# Substitutions in a minibinder against a DUF3105 domain-containing protein

The target was a DUF3105 domain-containing protein from a Chloroflexota bacterium.

Target sequence: MRILRRNSPWIAALALILLAAACGGGDKELDLSDYAYPVEKIDEIDDRNHFPTGQTYDAYNSDPPTSGPHADTFAPAGVSELAVAREVAVHNMEHAGVVVWYNCQAEPALDADACTTLRNQLSQVVLQEVAGGNEVLMTPYSLMETRIALTAWGYLDTFEEFDDARVRDFINTFECNFDPEGFC

Starting binder: KERRRFAYLMLSRLQEAGFTHSEQLIVFRRFKEVIENDGLSPEEAYEEFLELYAENDKEELIEAAKQ

The two are predicted to dock like this:
Amino acid sequence: MRILRRNSPWIAALALILLAAACGGGDKELDLSDYAYPVEKIDEIDDRNHFPTGQTYDAYNSDPPTSGPHADTFAPAGVSELAVAREVAVHNMEHAGVVVWYNCQAEPALDADACTTLRNQLSQVVLQEVAGGNEVLMTPYSLMETRIALTAWGYLDTFEEFDDARVRDFINTFECNFDPEGFC
Amino acid sequence: KERRRFAYLMLSRLQEAGFTHSEQLIVFRRFKEVIENDGLSPEEAYEEFLELYAENDKEELIEAAKQ
């Protein structure tokens, strides 16, 4: 092991490791009681391999997906008017991001004015969270059975009607919860 | 939150320029080092990245990041 003493991170890391071991902390021990809404823990697919963007993966264990192999590109954070491929959005979640999925055509289908209202409501939250430094992607998803889904790595929350607090609380609870590359 | 925001902007530019995931991580690790070790703010680190990005091709930028 090569030790870089320049930043004394080795000594600080040792102390932090001891404190973390004493606390028993980590994603797996997160107390979800601070998130007041139903949320589903989806078993993580133990494979984070990348494949060329444009290729599909057929073995995701939720819809929208929350983990697994994914495209080798990620989408820009913010509001996408064009559907982002599921496989690309999984890459965003590997970057510790949250994905906000919506389907105006989910039963009962929204008319054009109601769909515009929903998109504006979601967009306002997402853009505020991105401006605040959270990595959030909003995308339409026409194959989804529900109106709204919120995903992070290993977590899924689905619901029918826009709920400002629910969306904000999901983002603030789960963004940066899974951070294997240290982007947070 | 500033480090997260500027890291994301940097990764997006690298992706647009055709950097692979591994190459993006090399540049990100340097970005993190200059913040943590050299005392740059996240914005300063990003501005330094933009200068290097503008003046260097991909291989030169990766080599500079490996320092």

All structures and changes in binding were computed predictions, and none was checked by measurement.

## Round 1: K1N

K1N yielded a binder predicted to grip the target about as firmly as the starting design. At the binder's N-terminus, K1 had packed against target G133, hydrogen-bonded to N134 and formed a salt bridge with E175. Asparagine only grazed G132 and G133, so the lysine's contacts seemed dispensable. The starting design remained the running best.

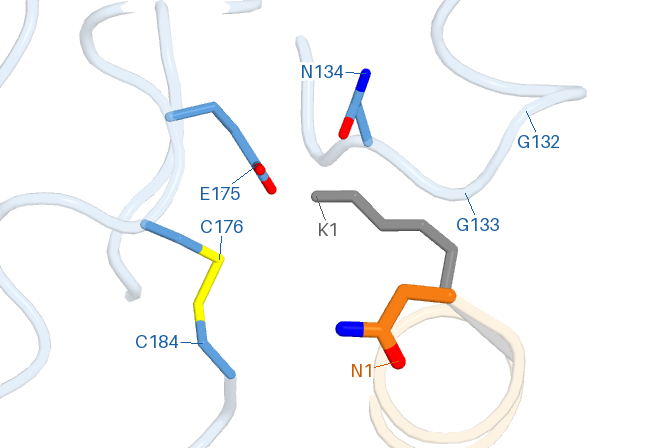
K1N near target G133, N134 and E175, with the old side chain gray, the new one orange and target residues blue. Dashes in these pictures mark polar contacts in a single prediction; the discussion ignores those that don't recur across predictions.

## Round 2: L11F and L25F

With L11F and L25F, the binder was predicted to hold the target far less firmly. L11 in helix 1 and L25 in helix 2 had both rested against target F183, with L25 also reaching E181. The variant had no reliable bound structure and was dropped. The larger rings may have crowded the space around F183.

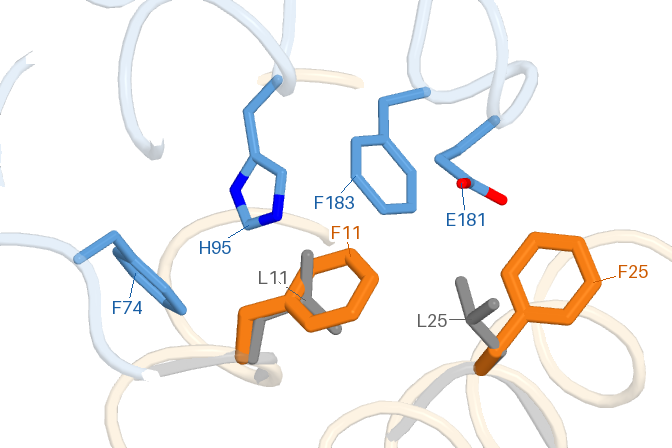
L11F and L25F laid onto the earlier pose, near target F74, E181 and F183.

## Round 3: H21S and F28R

In the predictions, H21S with F28R appeared to compromise binding severely. Both sat in helix 2, where H21 had met target H50 and F28 had covered G182 and F183. No trustworthy pose emerged, and the pair was discarded. Serine offered little packing surface and arginine brought charge to a nonpolar contact, so either could have been responsible.

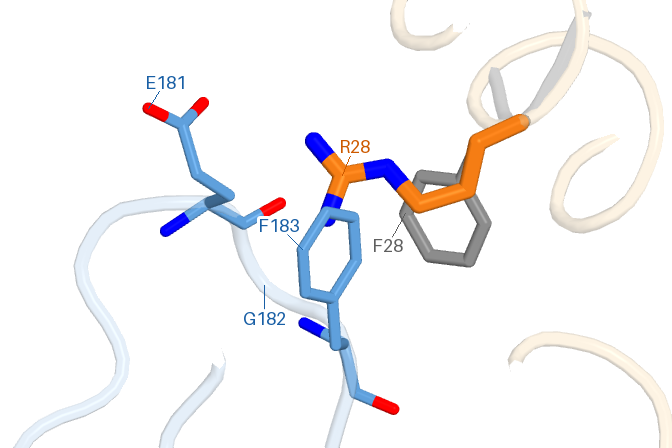
F28R laid onto the earlier pose, beside target E181, G182 and F183.

## Round 4: F28M and E33N

By prediction, the F28M and E33N variant bound less tightly than the running best. In helix 2, methionine kept the contact with target F183 but lost G182, and the pose shifted. Binder position 33 had no stable target contact either way, which cast suspicion on the loss of the flat ring at 28. Neither substitution was kept.

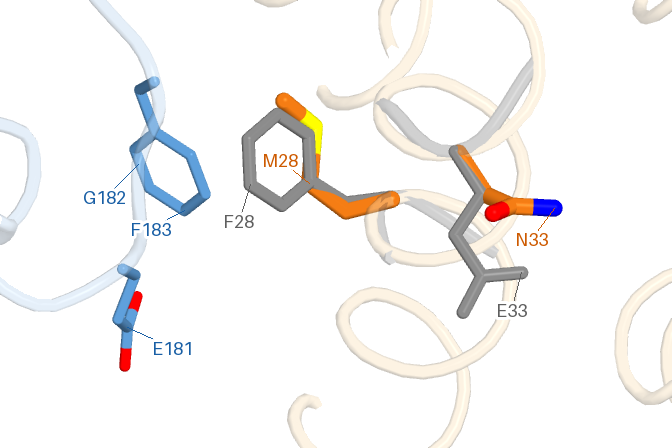
F28M and E33N, with the old binder laid onto the new pose, and target G182 and F183.

## Round 5: S12Y and N37K

In the S12Y and N37K variant, predicted recognition of the target improved over the running best. S12 in helix 1 had scarcely reached target F74, whereas tyrosine packed against F74 and P76, plausible partners for an aromatic ring. K37 in helix 2 only brushed target L16. Elsewhere, binder E51 gained a salt bridge with target R5, and binder E60 met target M1. Both substitutions were carried forward.

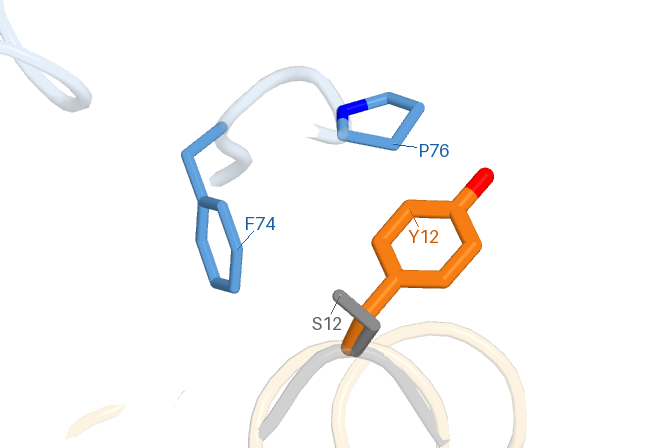
S12Y beside target F74 and P76, with the old binder laid onto the new pose.

## Round 6: H21Y and D38N

H21Y and D38N yielded a binder expected to grip the target much less firmly than the running best. In helix 2, Y21 retained target H50, reached H91 and hydrogen-bonded to E94 and E181, while position 38 traded a glancing contact with target P9 for packing on A13. Binder Y8 moved from target F74 to F183. The contacts did not readily explain so large a loss, and the pair was dropped.

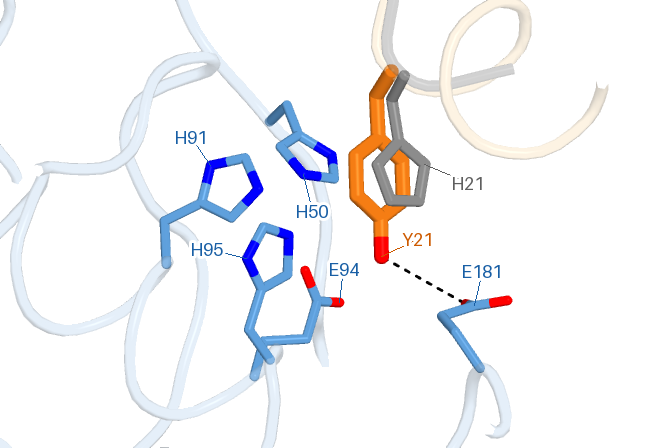
H21Y among target H50, H91, E94 and E181.

## Round 7: Q15N and E60M

With Q15N and E60M, the modelled binder held the target far less firmly. In helix 1, the shorter N15 still packed against target T73 and F74 and hydrogen-bonded to the F74 backbone. Position 60 in helix 4 lost target M1, and binder R4 lost target A96. These modest changes left the size of the decline unexplained. Neither substitution was kept.

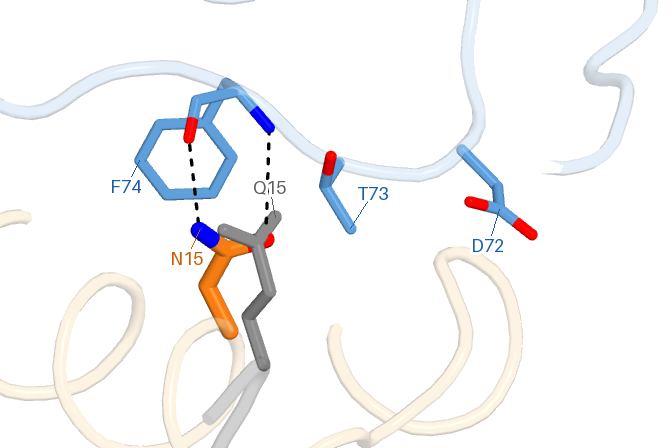
Q15N beside target T73 and F74.

## Round 8: R5G and A45L

Computationally, R5G with A45L appeared to compromise binding heavily. R5 in helix 1 had only skimmed target A131 and E135, and A45 in helix 3 had grazed W10. Glycine brushed target G133 instead, and leucine made no lasting contact. The pose shifted, and despite new hydrogen bonds elsewhere, binder R3 lost its bond to target C184 and binder R4 lost its bond to H95. Glycine may have loosened the start of helix 1. The pair was discarded.

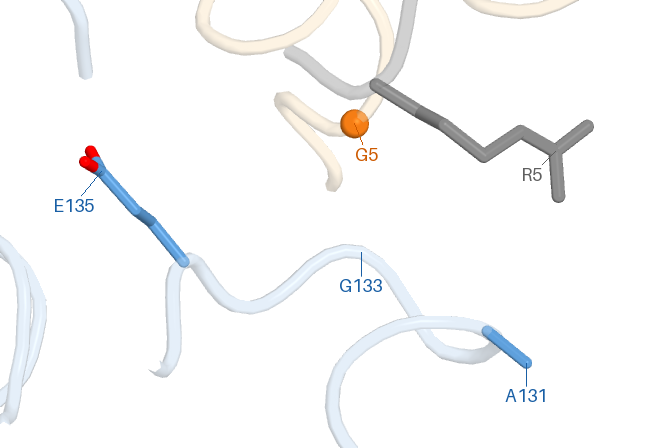
R5G near target A131, G133 and E135.

## Round 9: K1G and R4H

The K1G and R4H variant was predicted to bind more tightly than the running best. The terminal glycine gave up the lysine's contacts for a backbone-to-backbone hydrogen bond with target G133. In helix 1, H4 preserved arginine's bond to the target H95 backbone and its packing on A96, E135, C176 and C184, but lost the bond to A96. It replaced the E175 salt bridge with a hydrogen bond and added packing on E175 and F183. A compact polar ring may have fitted this site better, though neither substitution was tested alone. Both were carried forward.

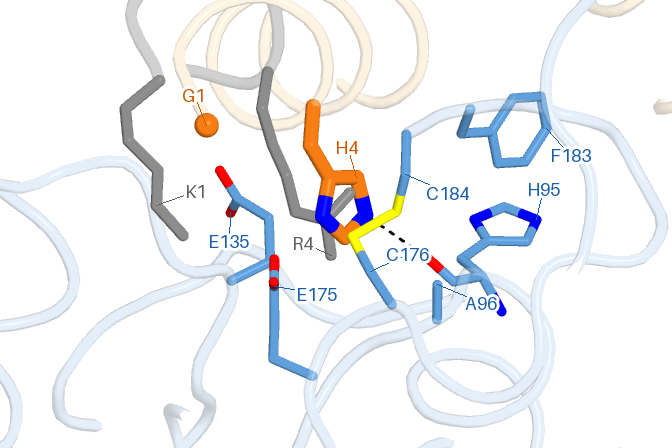
R4H and K1G, with target H95, E175, C176, F183 and C184.

## Round 10: Y8L

In the Y8L variant, computed recognition of the target was better than in the running best. This helix 1 tyrosine had packed against target F74, A77, H95 and E135 and hydrogen-bonded to N92. Leucine gave up A77 and N92 but gained F183, while binder R5 gained a hydrogen bond to the target A131 backbone. Nonpolar fit between the target's phenylalanines apparently mattered more than the hydroxyl's bond. Y8L was carried forward.

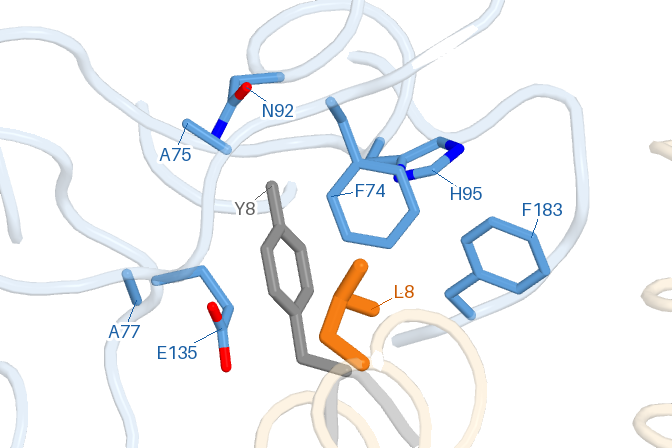
Y8L among target F74, N92, H95 and F183.

## Round 11: K37N

K37N yielded a binder predicted to grip the target about as firmly as the running best. Neither residue at this helix 2 position touched the target consistently. The pose shifted, removing some packing on target P9 and W10 without evident cost. This reversion suggested that S12Y had supplied the gain in round 5. K37 stayed.

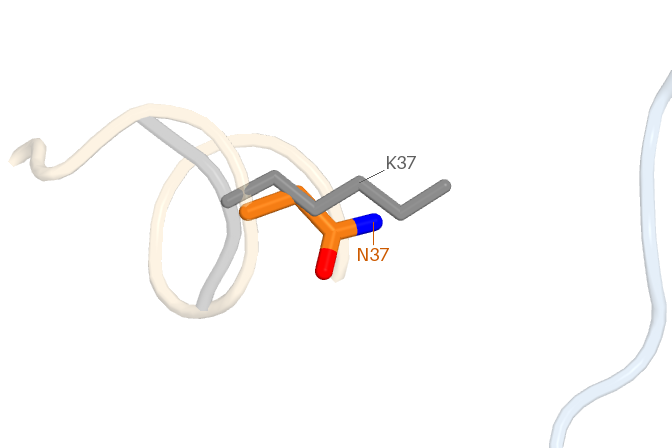
K37N, with no target residue close enough to be drawn.

## Round 12: H4S and L8Y

With H4S and L8Y, the binder was expected to hold the target much less firmly. In helix 1, serine kept only packing on target C184 and made a backbone hydrogen bond with F183, abandoning H95, E175 and their neighbors. Y8 recovered target N92 but lost F183, undoing round 10. Both changes plausibly contributed, and neither was kept.

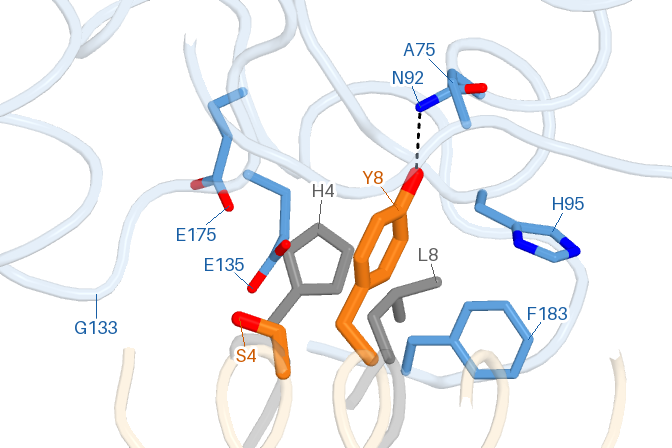
H4S and L8Y, with target N92, H95, E175 and F183.

## Round 13: G1K and H4S

In the calculations, G1K with H4S appeared to weaken binding. The terminal lysine packed on target G133 but lacked glycine's backbone bond. Serine again reached only target F183 and C184, and binder L8 lost target F74. New hydrogen bonds elsewhere did not compensate, suggesting that position 4 needed a larger side chain. The pair was dropped.

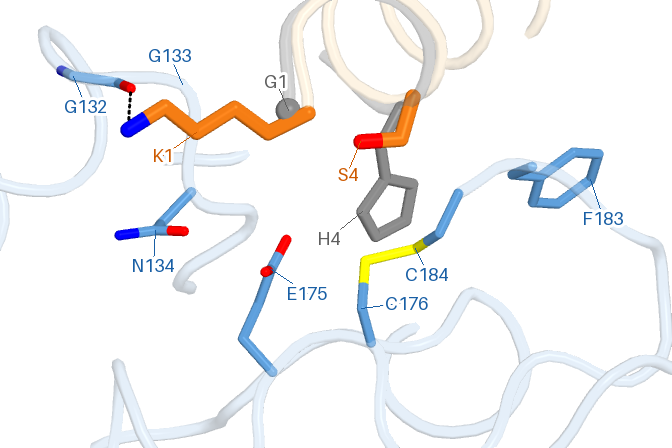
H4S and G1K, with target G133, E175, F183 and C184.

## Round 14: Y12G and F28L

The Y12G and F28L variant was modelled as binding less tightly than the running best. Glycine in helix 1 lost target P76 and hardly reached F74. Leucine in helix 2 kept target F183 but missed G182, as methionine had, and binder L25 lost F183. Removing either ring could have explained the decline, and both were retained.

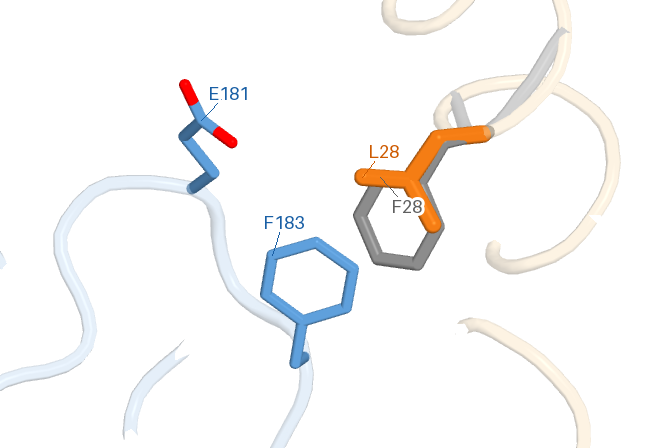
F28L near target E181 and F183, with the old binder laid onto the new pose.

## Round 15: V27D and F31L

In the V27D and F31L variant, predicted recognition was far poorer than in the running best. Both helix 2 positions lost their packing on target W10. The pose shifted, and binder R3 and R5 lost hydrogen bonds to the backbones of target C184 and A131. A charge and a smaller side chain may have disrupted this nonpolar patch or the binder's own packing. The pair was discarded.

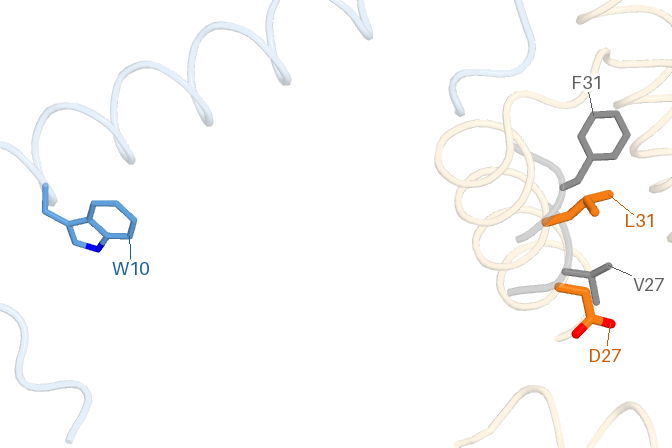
F31L and V27D beside target W10.

## Round 16: E48R and L52N

E48R and L52N yielded a binder expected to grip the target about as firmly as the running best. In helix 3, E48 had touched target P9, and L52 had packed against target L4 and W10. The pose shifted and those contacts vanished, as did packing by binder V27 and R30 on W10. The target's N-terminal segment therefore seemed a secondary contributor. The running best was unchanged.

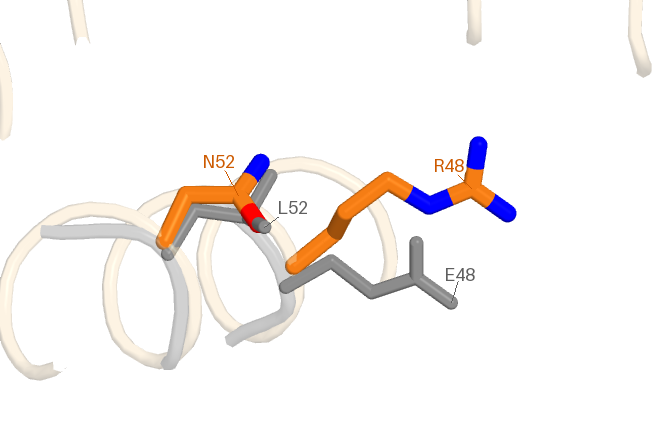
E48R and L52N, with the old binder laid onto the new pose and no target residue close enough to be drawn.

## Round 17: E33S

With E33S, the modelled binder held the target about as firmly as before. This helix 2 position had no persistent target contact with either side chain. The pose shifted and again shed some packing on target P9 and W10. The substitution was not adopted, but its neutrality supported F28M as the likelier cause of the loss in round 4.

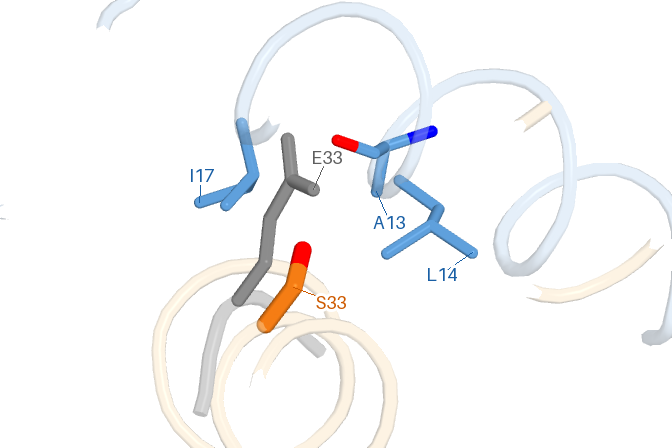
E33S near target A13, L14 and I17.

## Round 18: H4K and Q15S

In the predictions, H4K with Q15S appeared to compromise binding sharply. In helix 1, K4 formed a salt bridge with target E175 and bonded to the G133 backbone, but lost H95, A96 and E135. S15 lost the hydrogen bond to target F74 and only grazed T73 and F74, while binder L8 also lost F74. The salt bridge seemingly could not offset these losses, and neither substitution was kept.

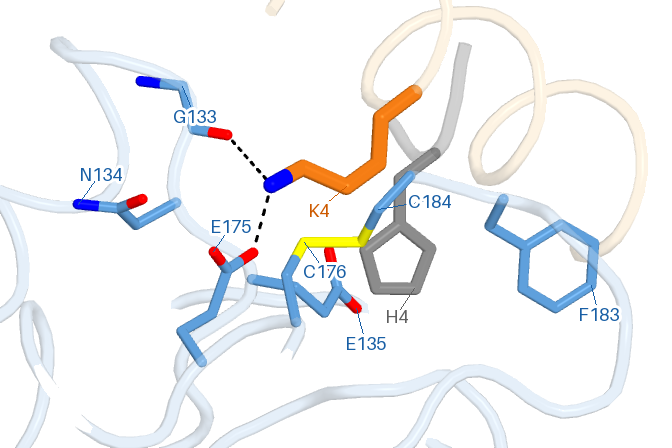
H4K near target G133, E175, C176 and F183.

## The final design

The best design overall came from round 10 and carried K1G, R4H, Y8L, S12Y and N37K. It was predicted to bind far better than the starting design, with a confidently modelled interface.

Final binder: GERHRFALLMLYRLQEAGFTHSEQLIVFRRFKEVIEKDGLSPEEAYEEFLELYAENDKEELIEAAKQ

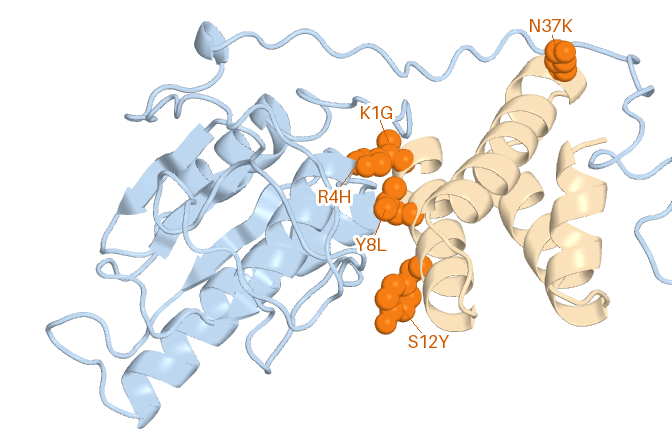
The final complex, with the target pale blue, the binder pale orange and side chains that differ from the start as orange spheres.

## What the target wants from a binder

The predictions favored nonpolar coverage of target F74 and F183. Leucine outperformed tyrosine at binder position 8, the only improvement isolated by a single substitution. Paired substitutions pointed to leucines at 11 and 25, tyrosine at 12 against target F74 and P76, and phenylalanine at 28 over target G182 and F183.

At the polar sites, the predictions favored histidine at binder position 4, reaching target H95 and E175, together with glycine at 1. They also supported keeping R5, Q15 and H21, and the nonpolar V27 and F31, although these were only changed in pairs. Positions 33, 37, 48 and 52 tolerated the replacements tried, and some contacts with the target's N-terminal segment came and went without predicted cost.

The changes to avoid, on this computed evidence, were enlarging 11 and 25 together, shortening 15, placing serine or lysine at 4, and removing the ring at 28. Extra hydrogen bonds or salt bridges were not by themselves a sign of better predicted binding.